# Nanobody recognition of an acidic surface on a Paracoccus OB-fold protein

An acidic protein surface is costly to cover, because carboxylates and exposed backbone groups give up water and need new partners. The site studied here, on an OB-fold nucleic acid binding domain-containing protein from Paracoccus, mixed such groups with leucines and a tryptophan across strands and loops.

Target sequence: MLYCPLPGRRRHPLHAPADTGAGDWSGFEDELTSLDATITDLALSGRNPSLQVRARDGLNWTIELVSRDRMLSAGLTERLAAPGDAVSVTGRLSRNTSDTHIKALRLTIAGRAFELFPEELAEG

Starting nanobody: QVQLVESGGGLVQAGGSLRLSCAASGRTSSINTVGWFRQAPGKEREIVGAINLSVGLLYYADSVRGRVTISRDYAQNTVYLQMNSLKPEDTAVYYCAASLRRTHRLMKKPEEYDYWGQGTQVTVSS

Backbone model:
């Protein structure tokens, strides 16, 4: 067997240096949550791809995405998303309650779904 | 200061659907989170799902995943629980509950909720 422990399981906090597109779920709740919001900024080309979104209460949330390879595999590119677009995010909330941060497993933008960690959502 | 009233319960056959309503009155603008809970005979109260109204976050328990939807009617200060594909094991008294605590996370435990409705019975016959 090789499956690494669930990516959300944490071995140590992280800190990470930047680009950890691997499924490091340490620091995030185990349960899935969904958020509807509006995109305000996109950073899809760096080593730590992310979206900035504005929730209904006006607060900004950081949506942590995945490595570029996984994003390309899911079909998510900057051509499919822009500031002002509605987005629905399904993912795990940061355990740090002062940190408005979700690590995403699925995004829906303009009715189109992007599965970022299909192995985490596959259910028997 | 907040009052909650559930409605929409009843007897339904397996495979059917019901929509429960949670109507809020009083200081409804102070409600941060609404949760739906259920309690079957002989079991502990368990969460069905929750919505953080200020942020727009939603949670559904695994036991109902894919079969329920929580939504809100702004004009009527009402939160709905739409239940589809009902099974006999969904038989329970269903409660809505509200918390005024300002938070960006979801509350999943009953003790985190300050206000409770009286409950509405849902019975699913086979």
């Amino acid at each position: 067997m090789l499956y690494c422990p669930l990516p959300g399981r944490r071995r140590h906090p992280l800190h990470a240096p930047a680009d950890t597109g691997a499924g490091d779920w340490s620091g995030f709740e185990d349960e899935l949550t969904s958020l509807d919001a509006t995109i305000t900024d996109l950073a899809l080309s760096g080593r730590n791809p992310s979206l900035q979104v504005r929730a209904r209460d006006g607060l900004n949330w950081t949506i942590e995405l995945v490595s570029r390879d996984r994003m390309l595999s899911a079909g998510l590119t900057e051509r499919l998303a822009a500031p002002g677009d509605a987005v629905s995010v399904t993912g795990r909330l940061s355990r740090n309650t002062s940190d408005t941060h979700i690590k995403a497993l699925r995004l829906t933008i303009a009715g189109r779904a992007f599965e970022l960690f299909p192995e985490e959502l596959a259910e028997g | 200061q907040v009052q909650l009233v559930e409605s929409g319960g009843g007897l339904v056959q397996a495979g059917g659907s019901l929509r429960l309503s949670c109507a809020a009155s009083g200081r409804t603008s102070s409600i941060n989170t609404v949760g739906w809970f259920r309690q079957a005979p002989g079991k502990e109260r368990e969460i069905v799902g929750a919505i953080n109204l200020s942020v727009g976050l939603l949670y559904y328990a695994d036991s109902v995943r894919g079969r329920v939807t929580i939504s809100r009617d702004y004009a009527q200060n009402t939160v709905y629980l739409q239940m589809n594909s009902l099974k006999p094991e969904d038989t329970a008294v269903y409660y809505c509950a509200a918390s005024l605590r300002r938070t960006h996370r979801l509350m999943k435990k009953p003790e985190e909720y300050d206000y409770w409705g009286q409950g509405t019975q849902v019975t699913v016959s086979s």

All structures and outcomes described here were predicted by a model, and none was measured. Numbering runs sequentially along each chain, without an antibody scheme. Mutations were made in the nanobody, always on the current lead, meaning the best design up to that point.

## 1. H104N

The starting design had no reliable pose, so His104 in CDR3 had no assignable contacts. The H104N mutant ranked far higher and became the current lead. Asn104 hydrogen-bonded to the backbone of target Thr97, suggesting that its amide helped anchor CDR3 against that loop.

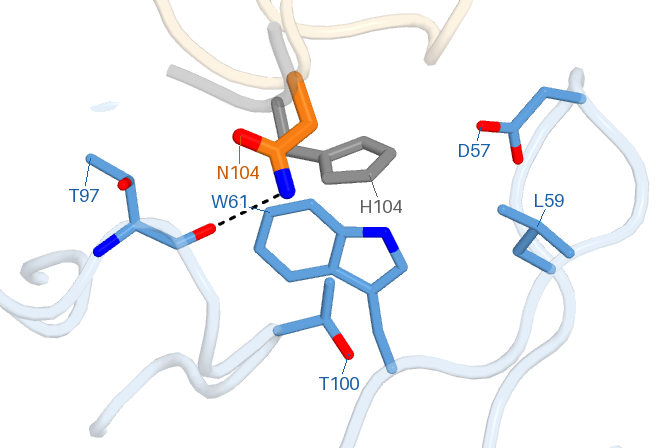
H104N near target Trp61, Thr97 and Thr100, with the old side chain gray, the new one orange and target residues blue. In every panel, a dashed line is a polar contact in that particular model; some don't hold up in repeat predictions, and the text doesn't count them.

## 2. N104S

N104S shortened the side chain that bonded to target Thr97. This mutant ranked far lower and lacked a dependable pose. Serine may have been too short to reach the same backbone group.

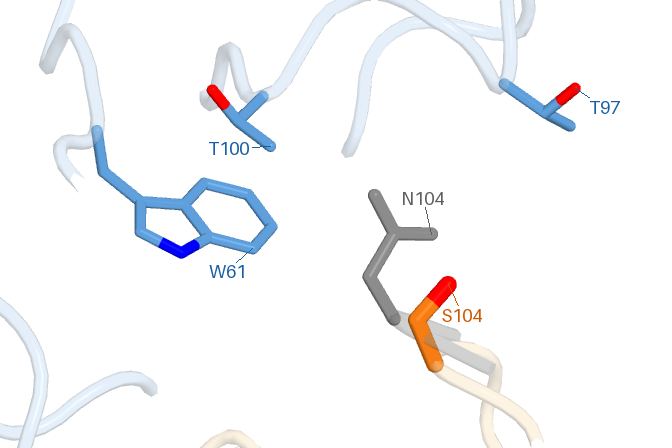
N104S beside target Trp61, Thr97 and Thr100.

## 3. L57G

Leu57 in CDR2 rested against target Thr33, Leu35, Trp61 and Leu93. L57G was predicted to diminish binding sharply, leaving no trustworthy pose. Removing the side chain probably left this largely hydrophobic patch unfilled.

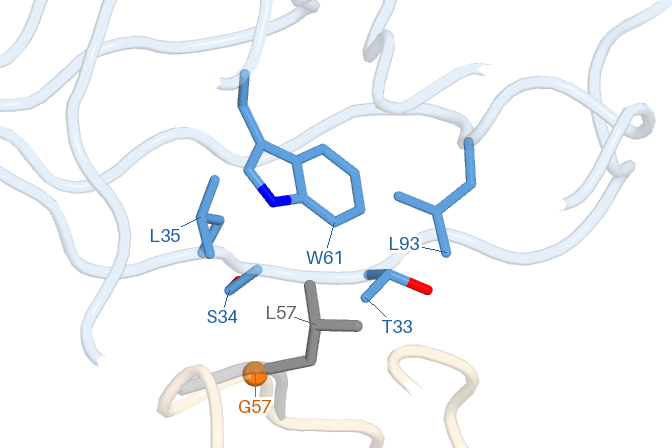
L57G overlaid on the earlier pose, near target Thr33, Leu35, Trp61 and Leu93.

## 4. G56S

G56S altered a CDR2 glycine whose backbone hydrogen-bonded to that of target Asp36. It underperformed badly in silico and could not be placed with confidence. The loop may have needed glycine's small size or unusual backbone angles.

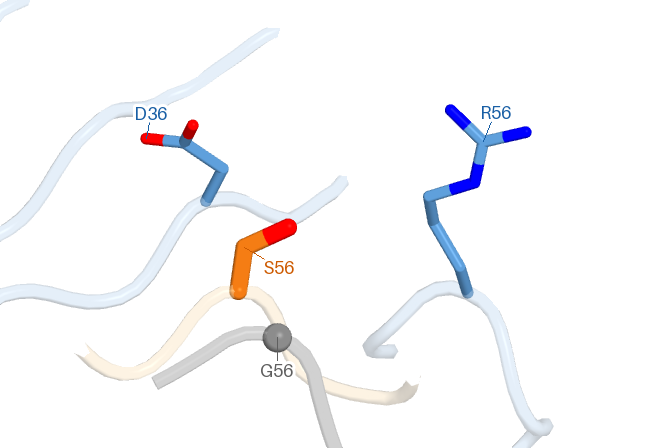
G56S beside target Asp36 and Arg56.

## 5. V55N and Y59D

V55N and Y59D were combined in CDR2. Val55 had shared a backbone hydrogen bond with target Arg56 and touched target Trp61, while Tyr59 lay against target Glu31. The mutant ranked far lower, with no reliable pose. Lost hydrophobic contact or a new carboxylate near the glutamate could each have been responsible.

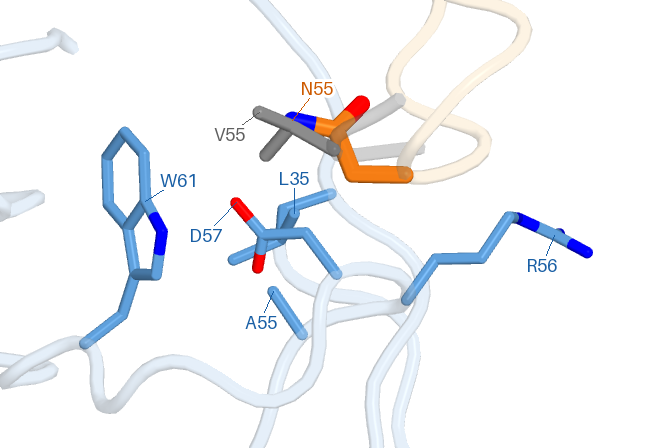
V55N overlaid on the earlier pose, near target Leu35, Arg56 and Trp61.

## 6. K108Y

Lys108 in CDR3 formed a salt bridge with target Glu31. K108Y was predicted to boost binding greatly and became the current lead. Tyr108 lay against Glu31 and hydrogen-bonded to target Glu29, although binder Gly56 lost its backbone bond to target Asp36. A ring covering the glutamate side chain apparently served better than a flexible charge pair.

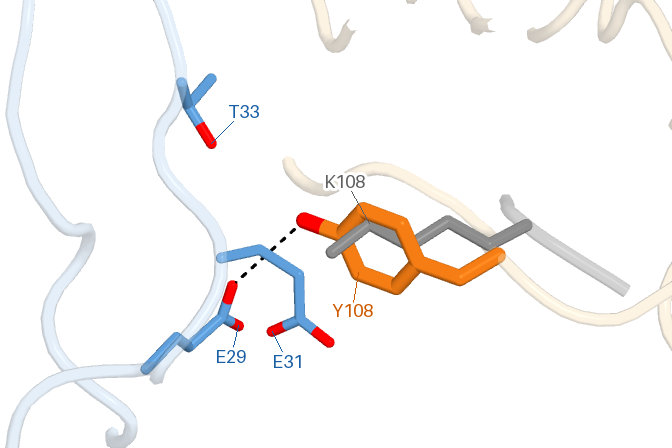
K108Y beside target Glu29, Glu31 and Thr33.

## 7. S54T and Y108L

S54T changed a CDR2 serine bonded backbone to backbone with target Asp57, and Y108L removed the ring contacting target Glu29 and Glu31. Together they ranked far lower and gave no dependable pose. Threonine's branching may have crowded the loop, or leucine may have suited the glutamates poorly; the two effects were not separable.

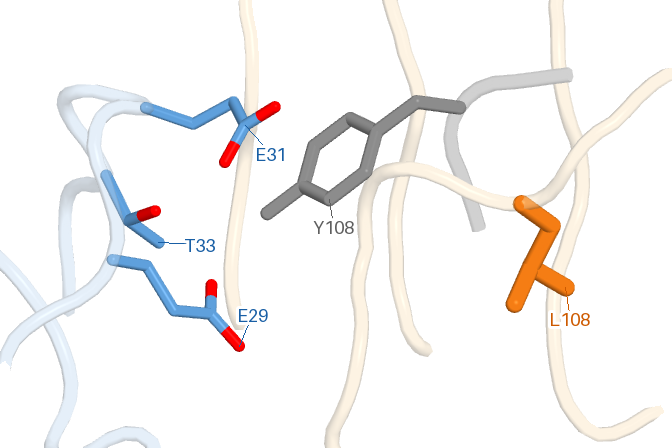
Y108L overlaid on the earlier pose, near target Glu29, Glu31 and Thr33.

## 8. S54A

S54A removed only the hydroxyl from the serine paired with target Asp57. The ranking was essentially unchanged, and the lead kept serine. Ala54 made the same backbone bond, so the hydroxyl appeared dispensable.

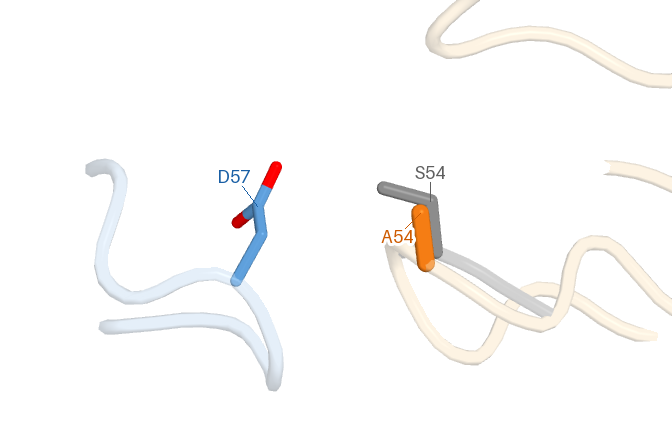
S54A beside target Asp57.

## 9. L58E

Leu58 in CDR2 shared a backbone hydrogen bond with target Ser34. L58E underperformed by a wide margin in silico. That bond survived, but Glu58 sat close to target Asp36, and binder Val55 lost its bond to target Arg56. Repulsion between the carboxylates was the likely cause.

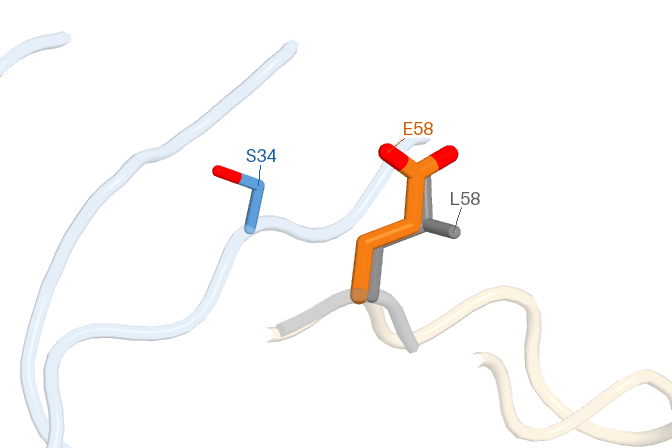
L58E beside target Ser34.

## 10. L57I

In the current lead, Leu57 contacted target Leu35 and Leu93. Its isomer, introduced by L57I, ranked lower. Ile57 touched target Thr33, Leu35 and Trp61 but missed Leu93. Binder Val55 and Leu58 gained packing on target Leu59 and Ser34, respectively, while hydrogen bonds to target Asp57, Arg56 and Glu29 disappeared. Branching nearer the backbone seemed to have shifted the interface.

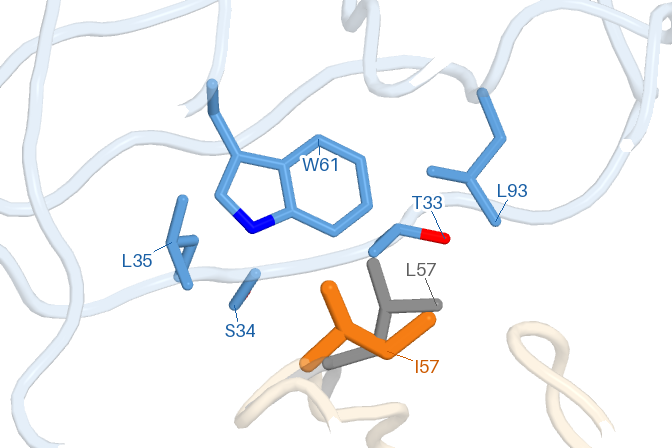
L57I near target Thr33, Leu35, Trp61 and Leu93, with the old binder overlaid on the new pose.

## 11. L57N and L106V

L57N put an amide in place of the leucine on target Leu35 and Leu93, while L106V shortened a CDR3 leucine touching target Thr33. Predicted binding diminished steeply, and no reliable pose remained. A polar group on the hydrophobic patch was a plausible cause, though valine may have contributed.

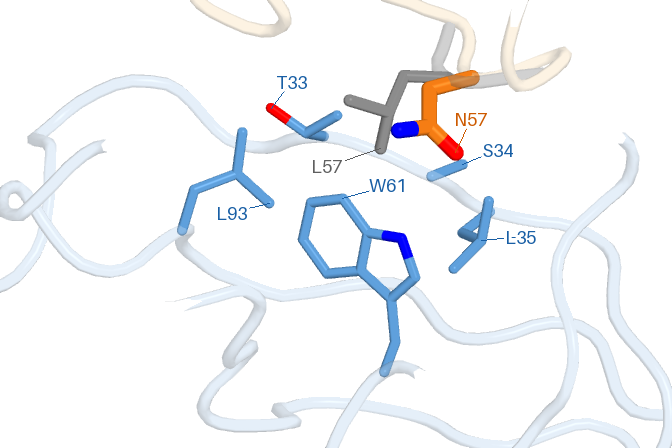
L57N overlaid on the earlier pose, near target Thr33, Leu35, Trp61 and Leu93.

## 12. G56S and L57Y

G56S was paired with L57Y. Gly56 only grazed target Ser34 to Asp36 and Arg56, whereas Leu57 lay on target Leu35 and Leu93. The mutant ranked far lower and its placement was uncertain. Because G56S alone had already abolished the pose in an earlier lead, this said little about tyrosine.

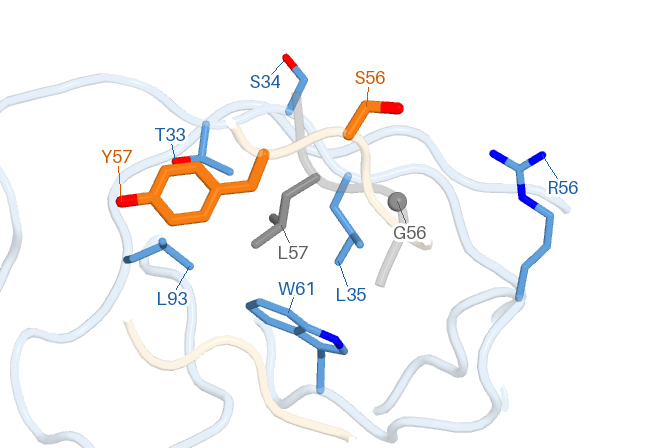
L57Y and G56S near target Leu35, Arg56, Trp61 and Leu93.

## 13. R105K

Arg105 in CDR3 hydrogen-bonded to the backbone of target Ser94, Asn96 and Asp99 and lay against target Thr97. R105K, which preserved the charge, underperformed severely in silico and had no dependable pose. Lysine's single amine probably could not reproduce the spread of donors on a flat guanidinium group.

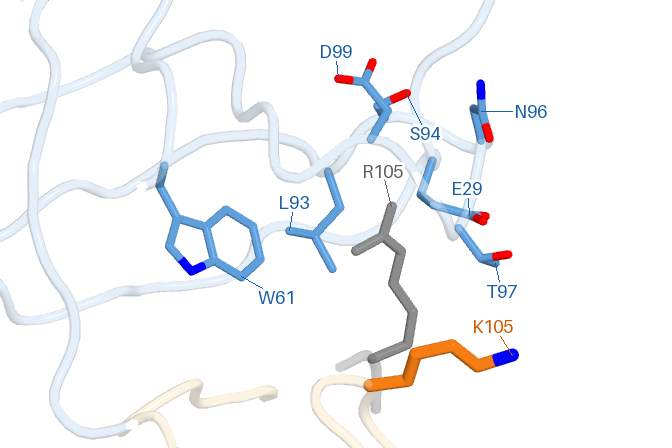
R105K near target Ser94, Asn96, Thr97 and Asp99.

## 14. L106Y

L106Y enlarged the residue touching target Thr33. This mutant ranked far lower and could not be reliably placed. The ring may have been too bulky, but the leucine's modest contact did not explain so large an effect.

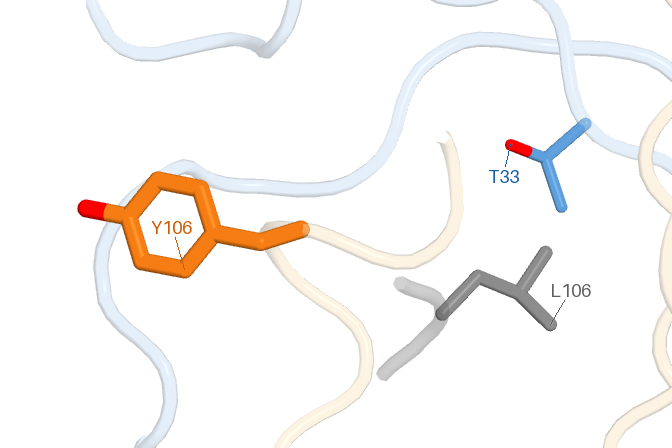
L106Y overlaid on the earlier pose, near target Thr33.

## 15. L58H and Y108H

L58H and Y108H replaced the leucine backbone-bonded to target Ser34 and the tyrosine contacting target Glu29 and Glu31. The pair outperformed the current lead in silico and replaced it. His58 kept the backbone bond, packed against Ser34 and hydrogen-bonded to target Asp36, and binder Gly56 regained its own bond to Asp36. His108 still covered Glu31 but lacked the bond to Glu29. The contacts around Asp36 offered an explanation, though this mutant could not apportion credit.

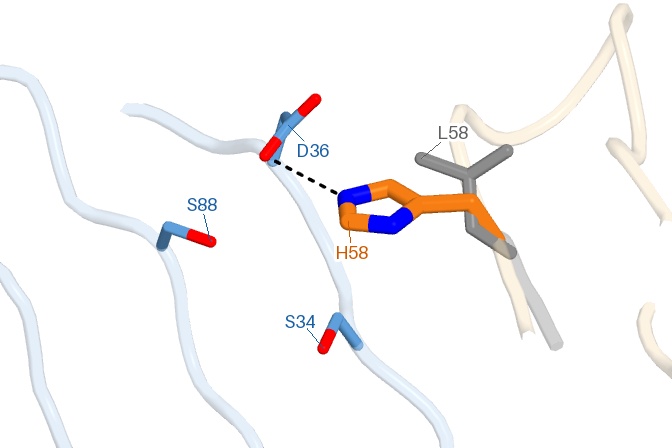
L58H beside target Ser34, Asp36 and Ser88.

## 16. L53T and R105S

L53T changed a CDR2 residue that merely brushed target Arg56. R105S removed the arginine, which now added a salt bridge with target Glu29 and packing on target Leu93 to its earlier loop contacts. The combination was predicted to diminish binding greatly. Thr53 remained peripheral, and Ser105 only skimmed target Leu93 and Thr97. Binder Leu57 exchanged target Leu93 for Trp61, and binder Asn104 gained contact with target Thr100. Losing the arginine's network was the likelier cause, consistent with R105K.

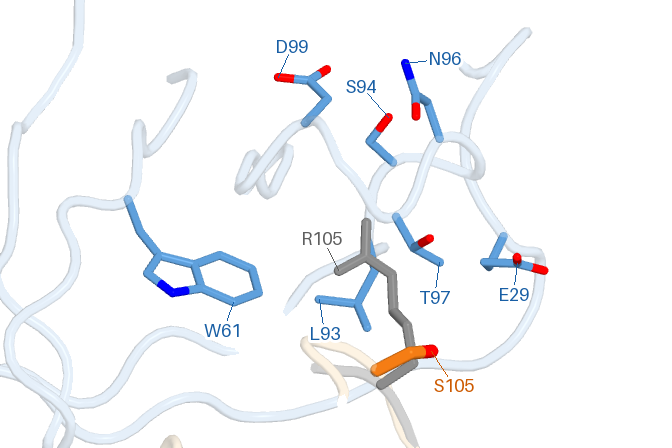
R105S near target Glu29, Leu93, Ser94, Asn96, Thr97 and Asp99.

## 17. H58M

H58M replaced the imidazole that touched target Ser34 and bonded to target Asp36. The mutant ranked lower. Met58 retained only the backbone bond to Ser34, supporting a contribution from the histidine side chain itself.

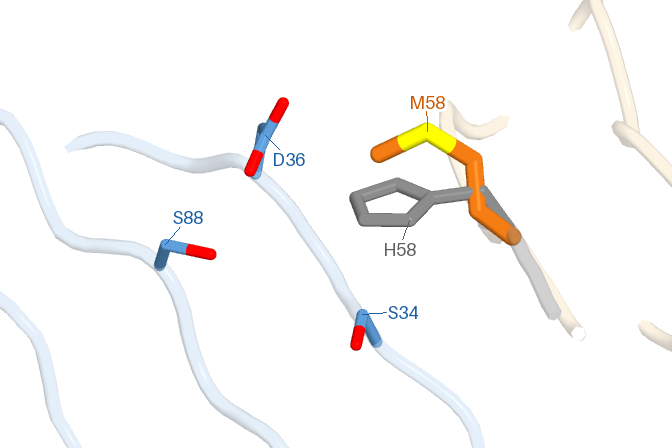
H58M beside target Ser34, Asp36 and Ser88.

## The best design and the requirements of the site

Mutant 15 was the best overall, carrying L58H, H104N and K108H relative to the start. It ranked far higher than the starting nanobody and had a confidently predicted interface.

Final sequence: QVQLVESGGGLVQAGGSLRLSCAASGRTSSINTVGWFRQAPGKEREIVGAINLSVGLHYYADSVRGRVTISRDYAQNTVYLQMNSLKPEDTAVYYCAASLRRTNRLMHKPEEYDYWGQGTQVTVSS

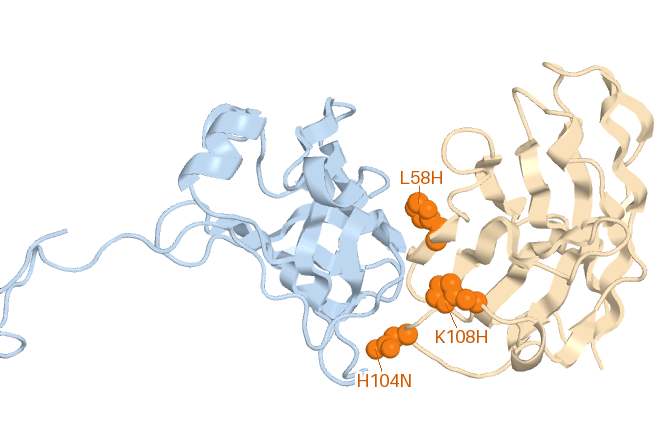
The final complex, with the target pale blue, the binder pale orange and side chains differing from the start as orange spheres.

In CDR2, the predictions favored backbone pairing of binder positions 54, 55, 56 and 58 with target Asp57, Arg56, Asp36 and Ser34, respectively. Position 54 accepted serine or alanine, position 56 preferred glycine, position 57 preferred leucine against the hydrophobic patch, and position 58 preferred histidine as a partner for target Asp36. Binder Val55, Tyr59 and framework Tyr74 contacted target Trp61, Glu31 and Arg56, respectively, but were never tested individually.

In CDR3, the predictions favored asparagine at 104 and arginine at 105 to satisfy the backbone of the target loop from Ser94 to Asp99, leucine at 106, and a polar aromatic ring at 108 over target Glu31. They disfavored a carboxylate near target Asp36, tyrosine at 106, and even conservative substitutions at 56, 57, 104 and 105, where shape and hydrogen-bond geometry appeared to matter more than general chemical similarity.